Scientist: The target is an EF hand domain-containing protein from Hexamita inflata.

Target sequence: MNKVQMIRNEIYTDAFNSIDLNKSNGISRDQISVYLNRVLKNIDVDIEQAMGILDVMNIASDAKINVNQFLQFMYIFENAELEQVSSICFYLSDTNFSGKIDKNELRGMFVKLNIPADDEDVIEIVNNLGELELDYEQFTEFISTLVD

Starting binder: MKRKGKVSLKKLAAFFIEYGRFHLSFWENHPGENAPFDEDFLEALEEIKELLEESDEEDAEELYEEFEELLEEYRRVLRELEEERER

In silico complex, binder last:
């Protein structure tokens, strides 16, 4: 984990703690929306579209979000192309925030995308990847070959 | 490439600035033994500032100026607290 990534997690953990005044390790979707609108008021970003990330994370609309879920949400929000479910899924699978996913994360993501595990192209890329990892650009190139 | 899909640096910068402003303001109003920014945070601010300087995006220059203002305010408060302690 590089230094910028460590500091980012510190900043978002601090933000979570400033919202979670009851120290319950749980904040609401509305509280996240208020935070984003305050910080990003001068930036042209669709906050309502960003809140849709929580739906892809399978978090119910009335559920509280813990700090780990908040960190994951912020990571996806910063990096994903929010109009593309595959992009959100890539960054959702990247639980280490490294910008890369390994073969196990790739398998899990194909399940979320309804890409069969017995697909020959899926088996081939997972086997060829070995101990290596895919970054987002490599992932998008691969996906473009699967979904012509 | 769409402009909306490439706002990652600006988002990151905005969150760093918000953190910095909040904690500097808190520290200035509740002076204590601990400064709000450690070496790692200051280094990260400099790294982001350099990336903003290299960017040709519309809002990058404004965010760069906000980073400069944050750092200048931090140095000013440090200097003022040091001077008060020596009086």
């Amino acid at each position: 984990m590089n230094k910028v990534q460590m500091i980012r997690n510190e900043i978002y953990t601090d933000a979570f703690n400033s919202i979670d005044l009851n120290k319950s390790n749980g904040i609401s979707r509305d509280q996240i929306s208020v935070y984003l609108n305050r910080v990003l008021k001068n930036i042209d970003v669709d906050i309502e579209q960003a809140m849709g990330i929580l739906d892809v994370m399978n978090i119910a609309s009335d559920a509280k979000i813990n700090v780990n879920q908040f960190l994951q949400f912020m990571y996806i929000f910063e990096n994903a192309e929010l109009e593309q479910v595959s992009s959100i899924c890539f960054y959702l699978s990247d639980t280490n925030f490294s910008g890369k996913i390994d073969k196990n994360e790739l398998r899990g993501m194909f399940v979320k995308l309804n890409i069969p595990a017995d697909d020959e192209d899926v088996i081939e890329i997972v086997n060829n990847l070995g101990e290596l990892e895919l970054d987002y650009e490599q992932f998008t190139e691969f996906i473009s070959t699967l979904v012509d | 490439m769409k402009r909306k899909g490439k706002v990652s640096l600006k988002k990151l910068a905005a969150f760093f600035i918000e953190y910095g402003r909040f904690h500097l303001s808190f520290w200035e109003n509740h002076p204590g033994e601990n400064a709000p920014f450690d070496e790692d945070f200051l280094e990260a601010l400099e790294e982001i500032k350099e990336l903003l300087e290299e960017s040709d995006e519309e809002d990058a220059e404004e965010l760069y100026e906000e980073f400069e203002e944050l750092l200048e305010e931090y140095r000013r408060v440090l200097r003022e607290l040091e001077e008060e302690r020596e009086r």

All structures and binding effects here come from prediction, not measurement.

The first variant has S8→A and A14→K. Binder S8 hydrogen-bonds to the backbone of target E78, and A14 grazes target V39, L40 and I43. Is it predicted to bind less well than the start?

Colleague: Yes, less well, and it has no reliable pose. Alanine cannot make that hydrogen bond and lysine needs more room, so either edit could be responsible.

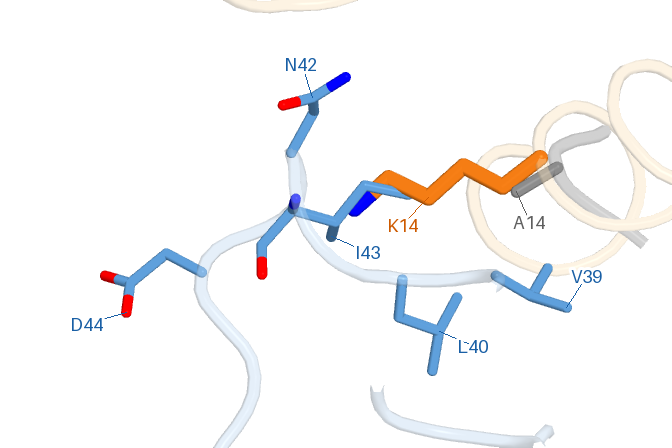
A14→K overlaid on the starting pose near target V39, L40 and I43, with the old side chain gray, the new one orange and target residues blue. Only one of the repeated predictions is pictured each time, with dashes for its possible hydrogen bonds; some don't hold up in repeat predictions, and the text doesn't count them.

Scientist: Do E18→D and F37→S improve predicted recognition? Binder E18 forms a salt bridge with target R38 and rests against V39; F37, in a loop, makes no lasting contact.

Colleague: Yes, recognition improves, making this the current lead. D18 keeps both interactions and S37 stays clear. Binder H23 loses its hydrogen bond to target D14, but P36 now meets target I7, E10 and I11. The loop may settle better, though neither edit is isolated.

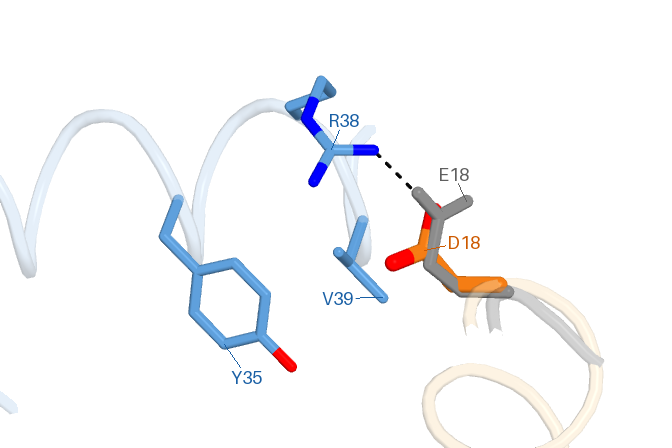
E18→D beside target Y35, R38 and V39.

Scientist: In helix 2, binder F41 touches target I11 and E43 touches target K3. Is modelled binding better with F41→W and E43→Q?

Colleague: No, far worse. W41 reaches target I7 as well as I11, and Q43 still touches K3, but binder P36 loses target I11. The larger ring may crowd the loop, and glutamine gives up a charge that complements lysine.

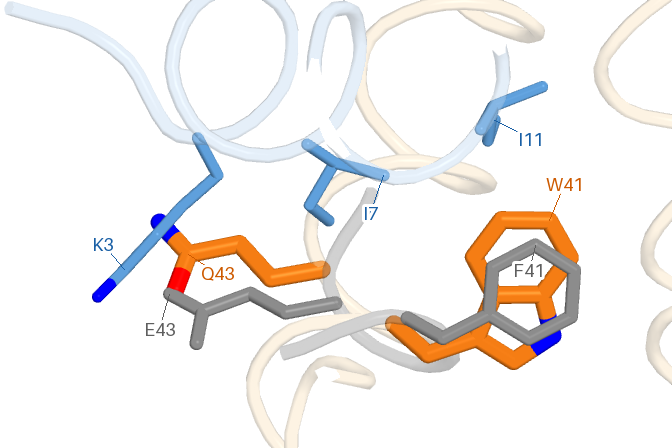
F41→W and E43→Q with target K3, I7 and I11.

Scientist: Next come S8→A and E58→P. Binder S8 bonds to target E78's backbone, while E58 in helix 3 has no regular contact. Is tighter binding expected than for the current lead?

Colleague: Yes, tighter, and both edits carry forward. A8 only brushes target E78 and P58 makes no stable contact, so the contacts don't explain the gain. The serine's hydrogen bond appears dispensable.

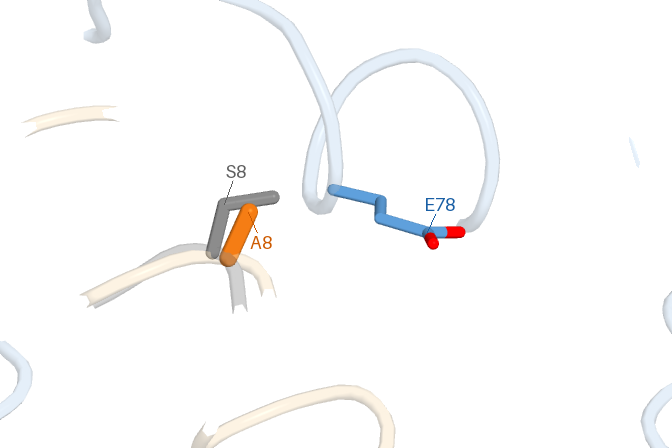
S8→A beside target E78.

Scientist: What about A14→K with F15→V? Binder A14 skims the target, whereas F15 nestles among target Y12, Y35, L36, V39, L40, M74 and F77. Is this variant predicted to bind less well?

Colleague: Yes, less well. K14 lies against target I43 and hydrogen-bonds to K41's backbone, while V15 reaches only target Y12 and V39. Lost hydrophobic packing could matter, but so could the lysine.

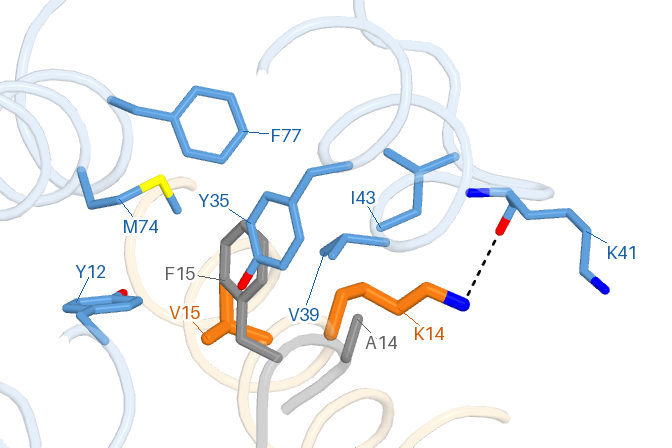
F15→V and A14→K with target Y12, V39, K41 and I43.

Scientist: Binder F22 grazes target D14, and D40 lies against target K3 in a salt bridge. Do F22→H and D40→S improve computed recognition?

Colleague: No, it worsens greatly. H22 hydrogen-bonds to target D14, but S40 merely brushes target I7, and binder P36 and F41 lose packing. The new bond probably cannot offset those losses and the missing charge pair.

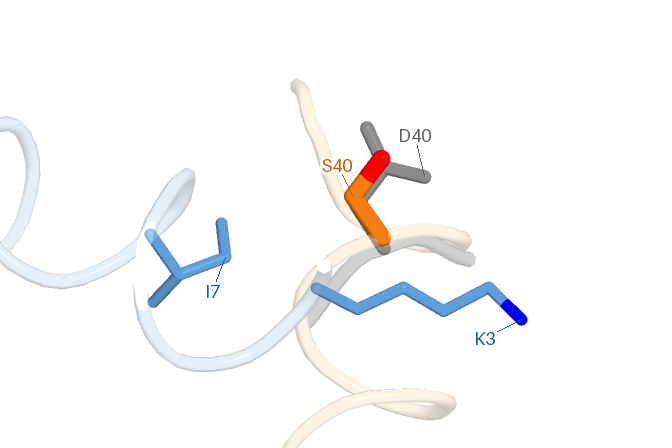
D40→S near target K3 and I7.

Scientist: Is predicted binding better with A14→K and Y19→T? Binder A14 lightly touches target V39, L40 and I43; Y19 covers target I11 and D14.

Colleague: No, much worse, with no trustworthy pose. Threonine may be too short to replace the ring, although lysine again complicates the reading.

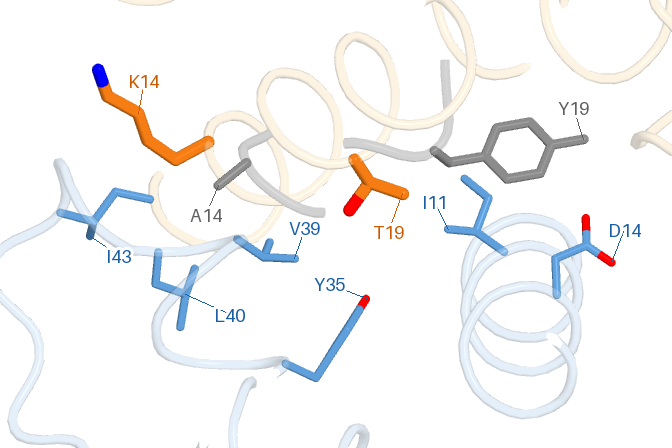
Y19→T and A14→K with target I11, D14, V39 and I43.

Scientist: Take F16→R and D40→M. Binder F16 sits on target V4, I7 and I11, and D40 pairs with target K3. Is this variant expected to bind more tightly?

Colleague: No, far less tightly, and its placement is uncertain. It likely suffers from putting a charge on a hydrophobic patch while removing one from a salt bridge.

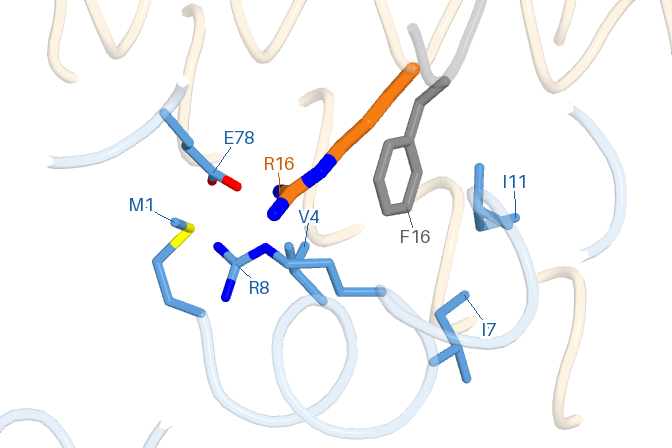
F16→R overlaid on the earlier pose, near target V4, I7 and I11.

Scientist: Now A14→G and A44→F. Binder A14 skims target V39, L40 and I43, while A44 fits against target K3, V4 and I7. Is the variant predicted to bind less well?

Colleague: Yes, far less well, without a dependable pose. Glycine can loosen a helix, and phenylalanine may not fit where alanine sits so close to the target.

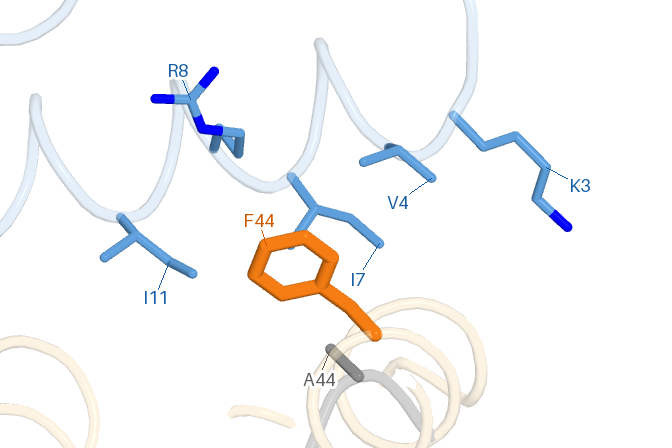
A44→F among target K3, V4 and I7.

Scientist: Do A14→V and D40→Q improve modelled recognition? They replace the binder's light touch near target V39 and its salt bridge to target K3.

Colleague: No, recognition falls sharply, and no clear pose emerges. Neutral glutamine cannot form that bridge, and branched valine suits a helix less than alanine does; either may contribute.

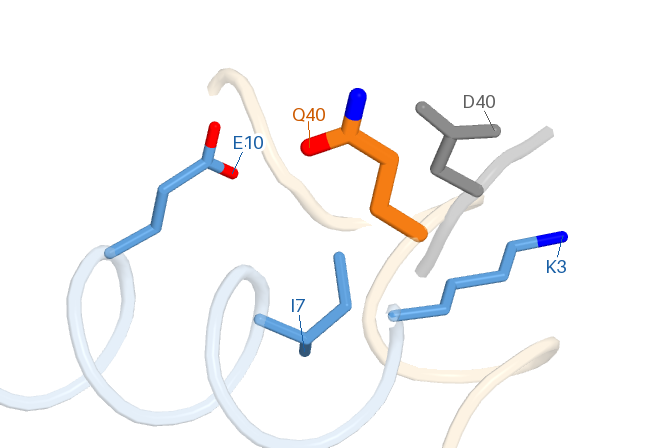
D40→Q near target K3, I7 and E10.

Scientist: Binder K11 touches target V45 and F77, hydrogen-bonding to F77's backbone, and L12 touches target M1 and V4. Is computed binding better with K11→M and L12→N?

Colleague: No, about the same, so the current lead stays. M11 lies on target F77 and E78, while N12 keeps V4 and hydrogen-bonds to target Y12 and E78. Binder D18 also bonds to target Y35, but F15 loses target F77. Gains and losses may cancel.

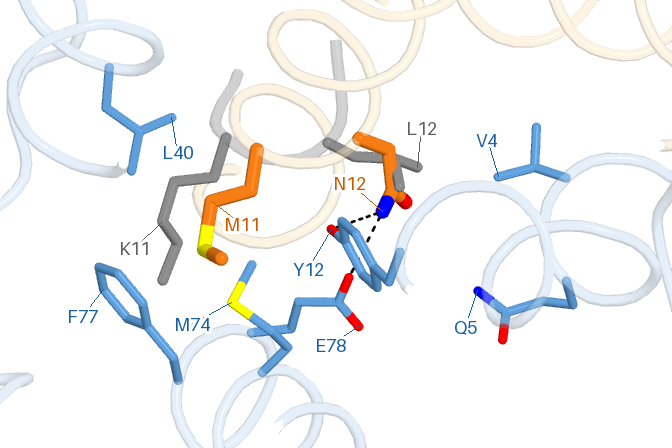
K11→M and L12→N with target V4, Y12, F77 and E78.

Scientist: Consider E43→W and E47→L. Binder E43 touches target K3; E47 rests on target M1 and K3 and hydrogen-bonds to the backbone from M1 through V4. Is tighter binding predicted?

Colleague: No, far weaker, with the pose unresolved. A carboxylate suits the exposed backbone amides at the start of a helix. Leucine cannot cap them, and tryptophan removes another negative charge nearby.

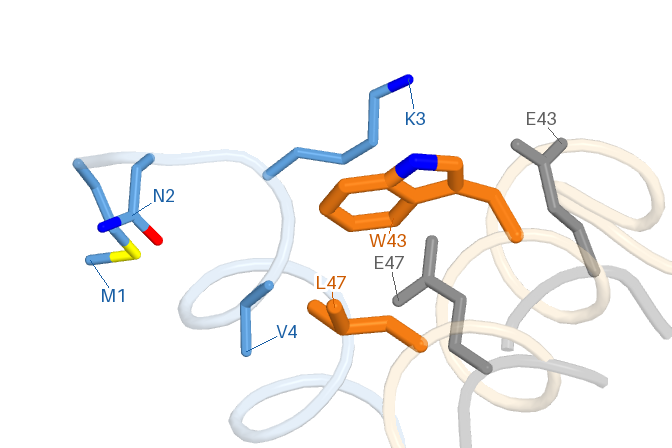
E47→L and E43→W near target M1, N2, K3 and V4.

Scientist: With L12→K and Y19→R, is the variant expected to bind less well? Binder L12 meets target M1 and V4, and Y19 meets target I11 and D14.

Colleague: Yes, less well. K12 touches target V4 and E78. R19 lies on target I11 and A15, forms a salt bridge with D14 and hydrogen-bonds to S18. However, binder P36 loses target I7 and E10. Perhaps the polar gains don't repay the cost of partly burying charges.

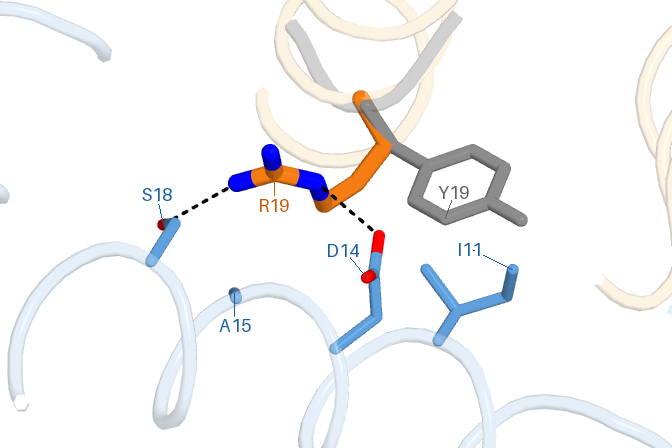
Y19→R with target I11, D14, A15 and S18.

Scientist: Do F16→I and E47→R improve predicted recognition? Binder F16 covers target V4, I7 and I11, and E47 caps the target's first helix.

Colleague: No, it worsens greatly, and the pose is unreliable. Arginine brings positive charge to an already positive helix end, and isoleucine may cover the hydrophobic patch less fully.

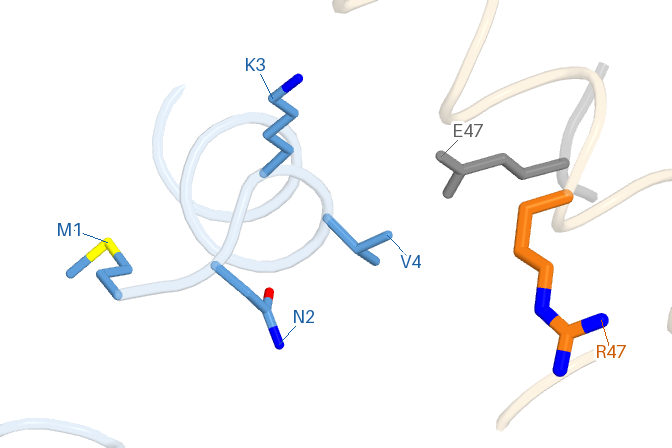
E47→R near target M1, N2, K3 and V4.

Scientist: Is modelled binding better with F22→H and D40→P? Binder F22 just reaches target D14, and D40 bridges to target K3.

Colleague: No, far worse, with no convincing placement. Proline removes the charge and may distort helix 2. Every D40 replacement so far fares badly, though always alongside another edit.

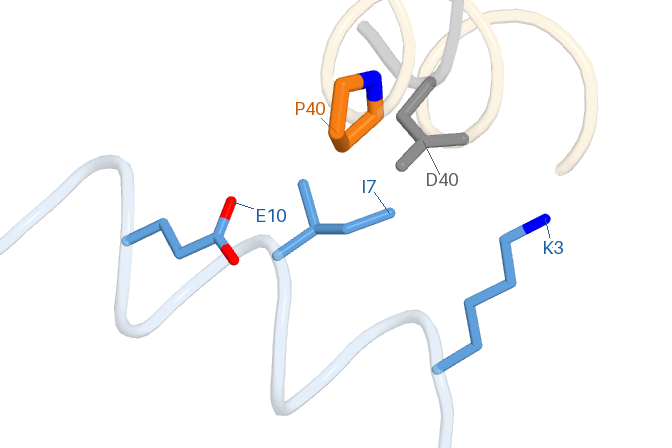
D40→P near target K3, I7 and E10.

Scientist: Then K11→I with F15→V. Binder K11 touches target V45 and F77 and bonds to F77's backbone; F15 fills the hydrophobic patch around target Y12, V39 and M74. Is this variant predicted to bind more tightly?

Colleague: Yes, more tightly, and it becomes the current lead. Binder I11 lies on target F77 and E78, while V15 touches only target Y12. Binder A8 now packs against target E78, and L12 gains target R8 and Y12. Helix 1 may seat differently. F15→V loses ground alongside A14→K, so its effect may depend on its partner.

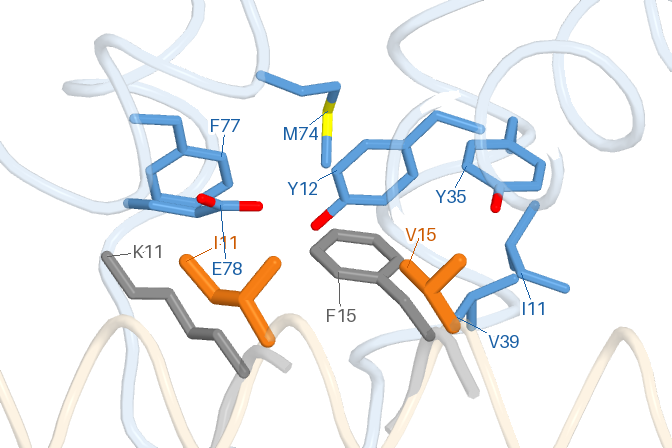
F15→V and K11→I with target Y12, F77 and E78.

Scientist: Binder L12 now touches target V4, R8, Y12 and E78, and A44 touches target K3, V4 and I7. With L12→F and A44→R, is the variant expected to bind less well?

Colleague: Yes, far less well. F12 meets target R8, I11 and Y12, and R44 touches target I11 and forms salt bridges with E10 and D14. But the binder shifts: F16 loses target V4 and I7, and A14 loses target V39. The added bulk probably forces it out of position.

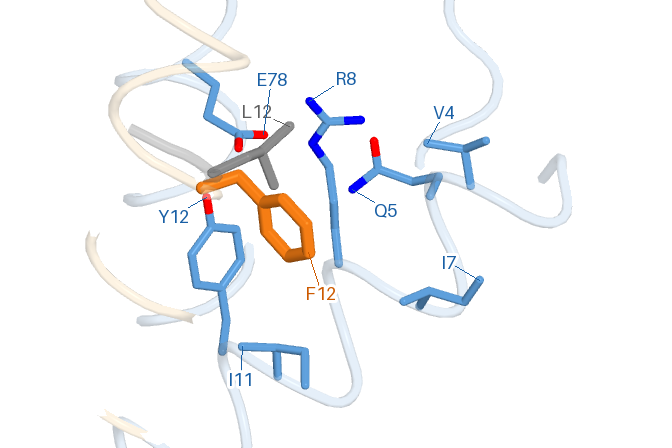
L12→F among target V4, R8, I11 and Y12.

Scientist: On this lead, do A14→K and Y19→T improve computed recognition? Binder A14 now rests on target V39 and I43, and Y19 on target I11 and D14.

Colleague: No, recognition worsens. K14 adds target L40 and a hydrogen bond to K41's backbone, but T19 keeps only target I11, and binder P36 loses target I7 and I11. Reduced packing on that helix may outweigh the lysine's contacts.

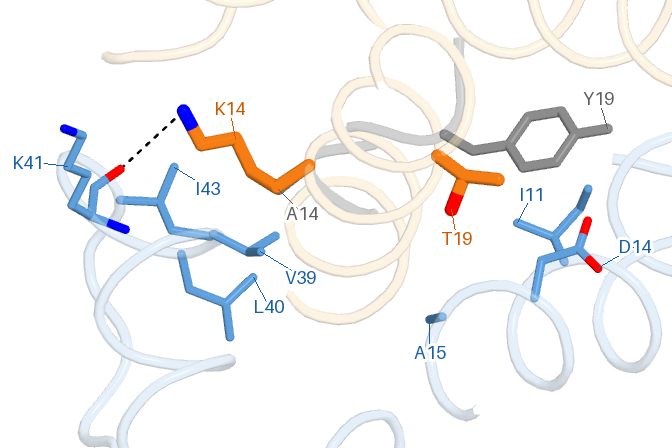
A14→K and Y19→T with target I11, D14, V39 and K41.

Scientist: Which design is best overall?

Colleague: The one carrying S8→A, K11→I, F15→V, E18→D, F37→S and E58→P. It is predicted to bind far better than the start, with a confidently modelled interface.

Its sequence: MKRKGKVALKILAAVFIDYGRFHLSFWENHPGENAPSDEDFLEALEEIKELLEESDEPDAEELYEEFEELLEEYRRVLRELEEERER

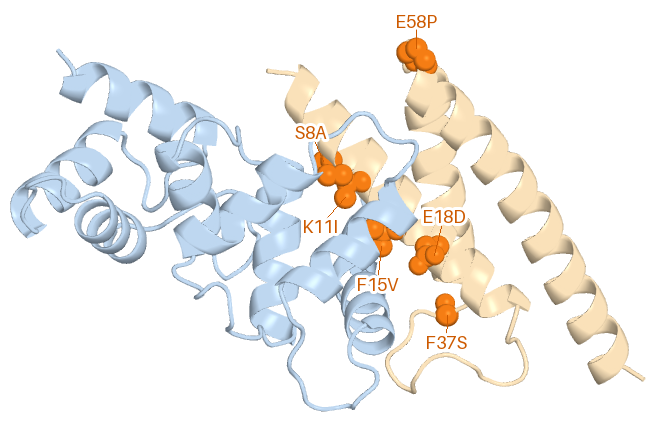
The final complex, with the target pale blue, the binder pale orange and side chains that differ from the start as orange spheres.

Scientist: What does this target want from a binder?

Colleague: The predictions favor hydrophobic cover for target V4, I7, I11 and Y12, supplied by binder L12, V15, F16, Y19, P36 and F41. Binder I11 suits target F77, and small alanines suit the close positions 8, 14 and 44. They also favor acids on the binder: D18 for target R38, D40 and E43 for target K3, and E47 to cap the target's first helix.

Since the edits come in pairs, individual preferences remain inferences. The predictions argue against neutralizing those acids, adding bulk at binder positions 14, 41 or 44, or replacing the rings at 16 and 19. New hydrogen bonds and salt bridges seem a poor trade when they disturb the packing around them.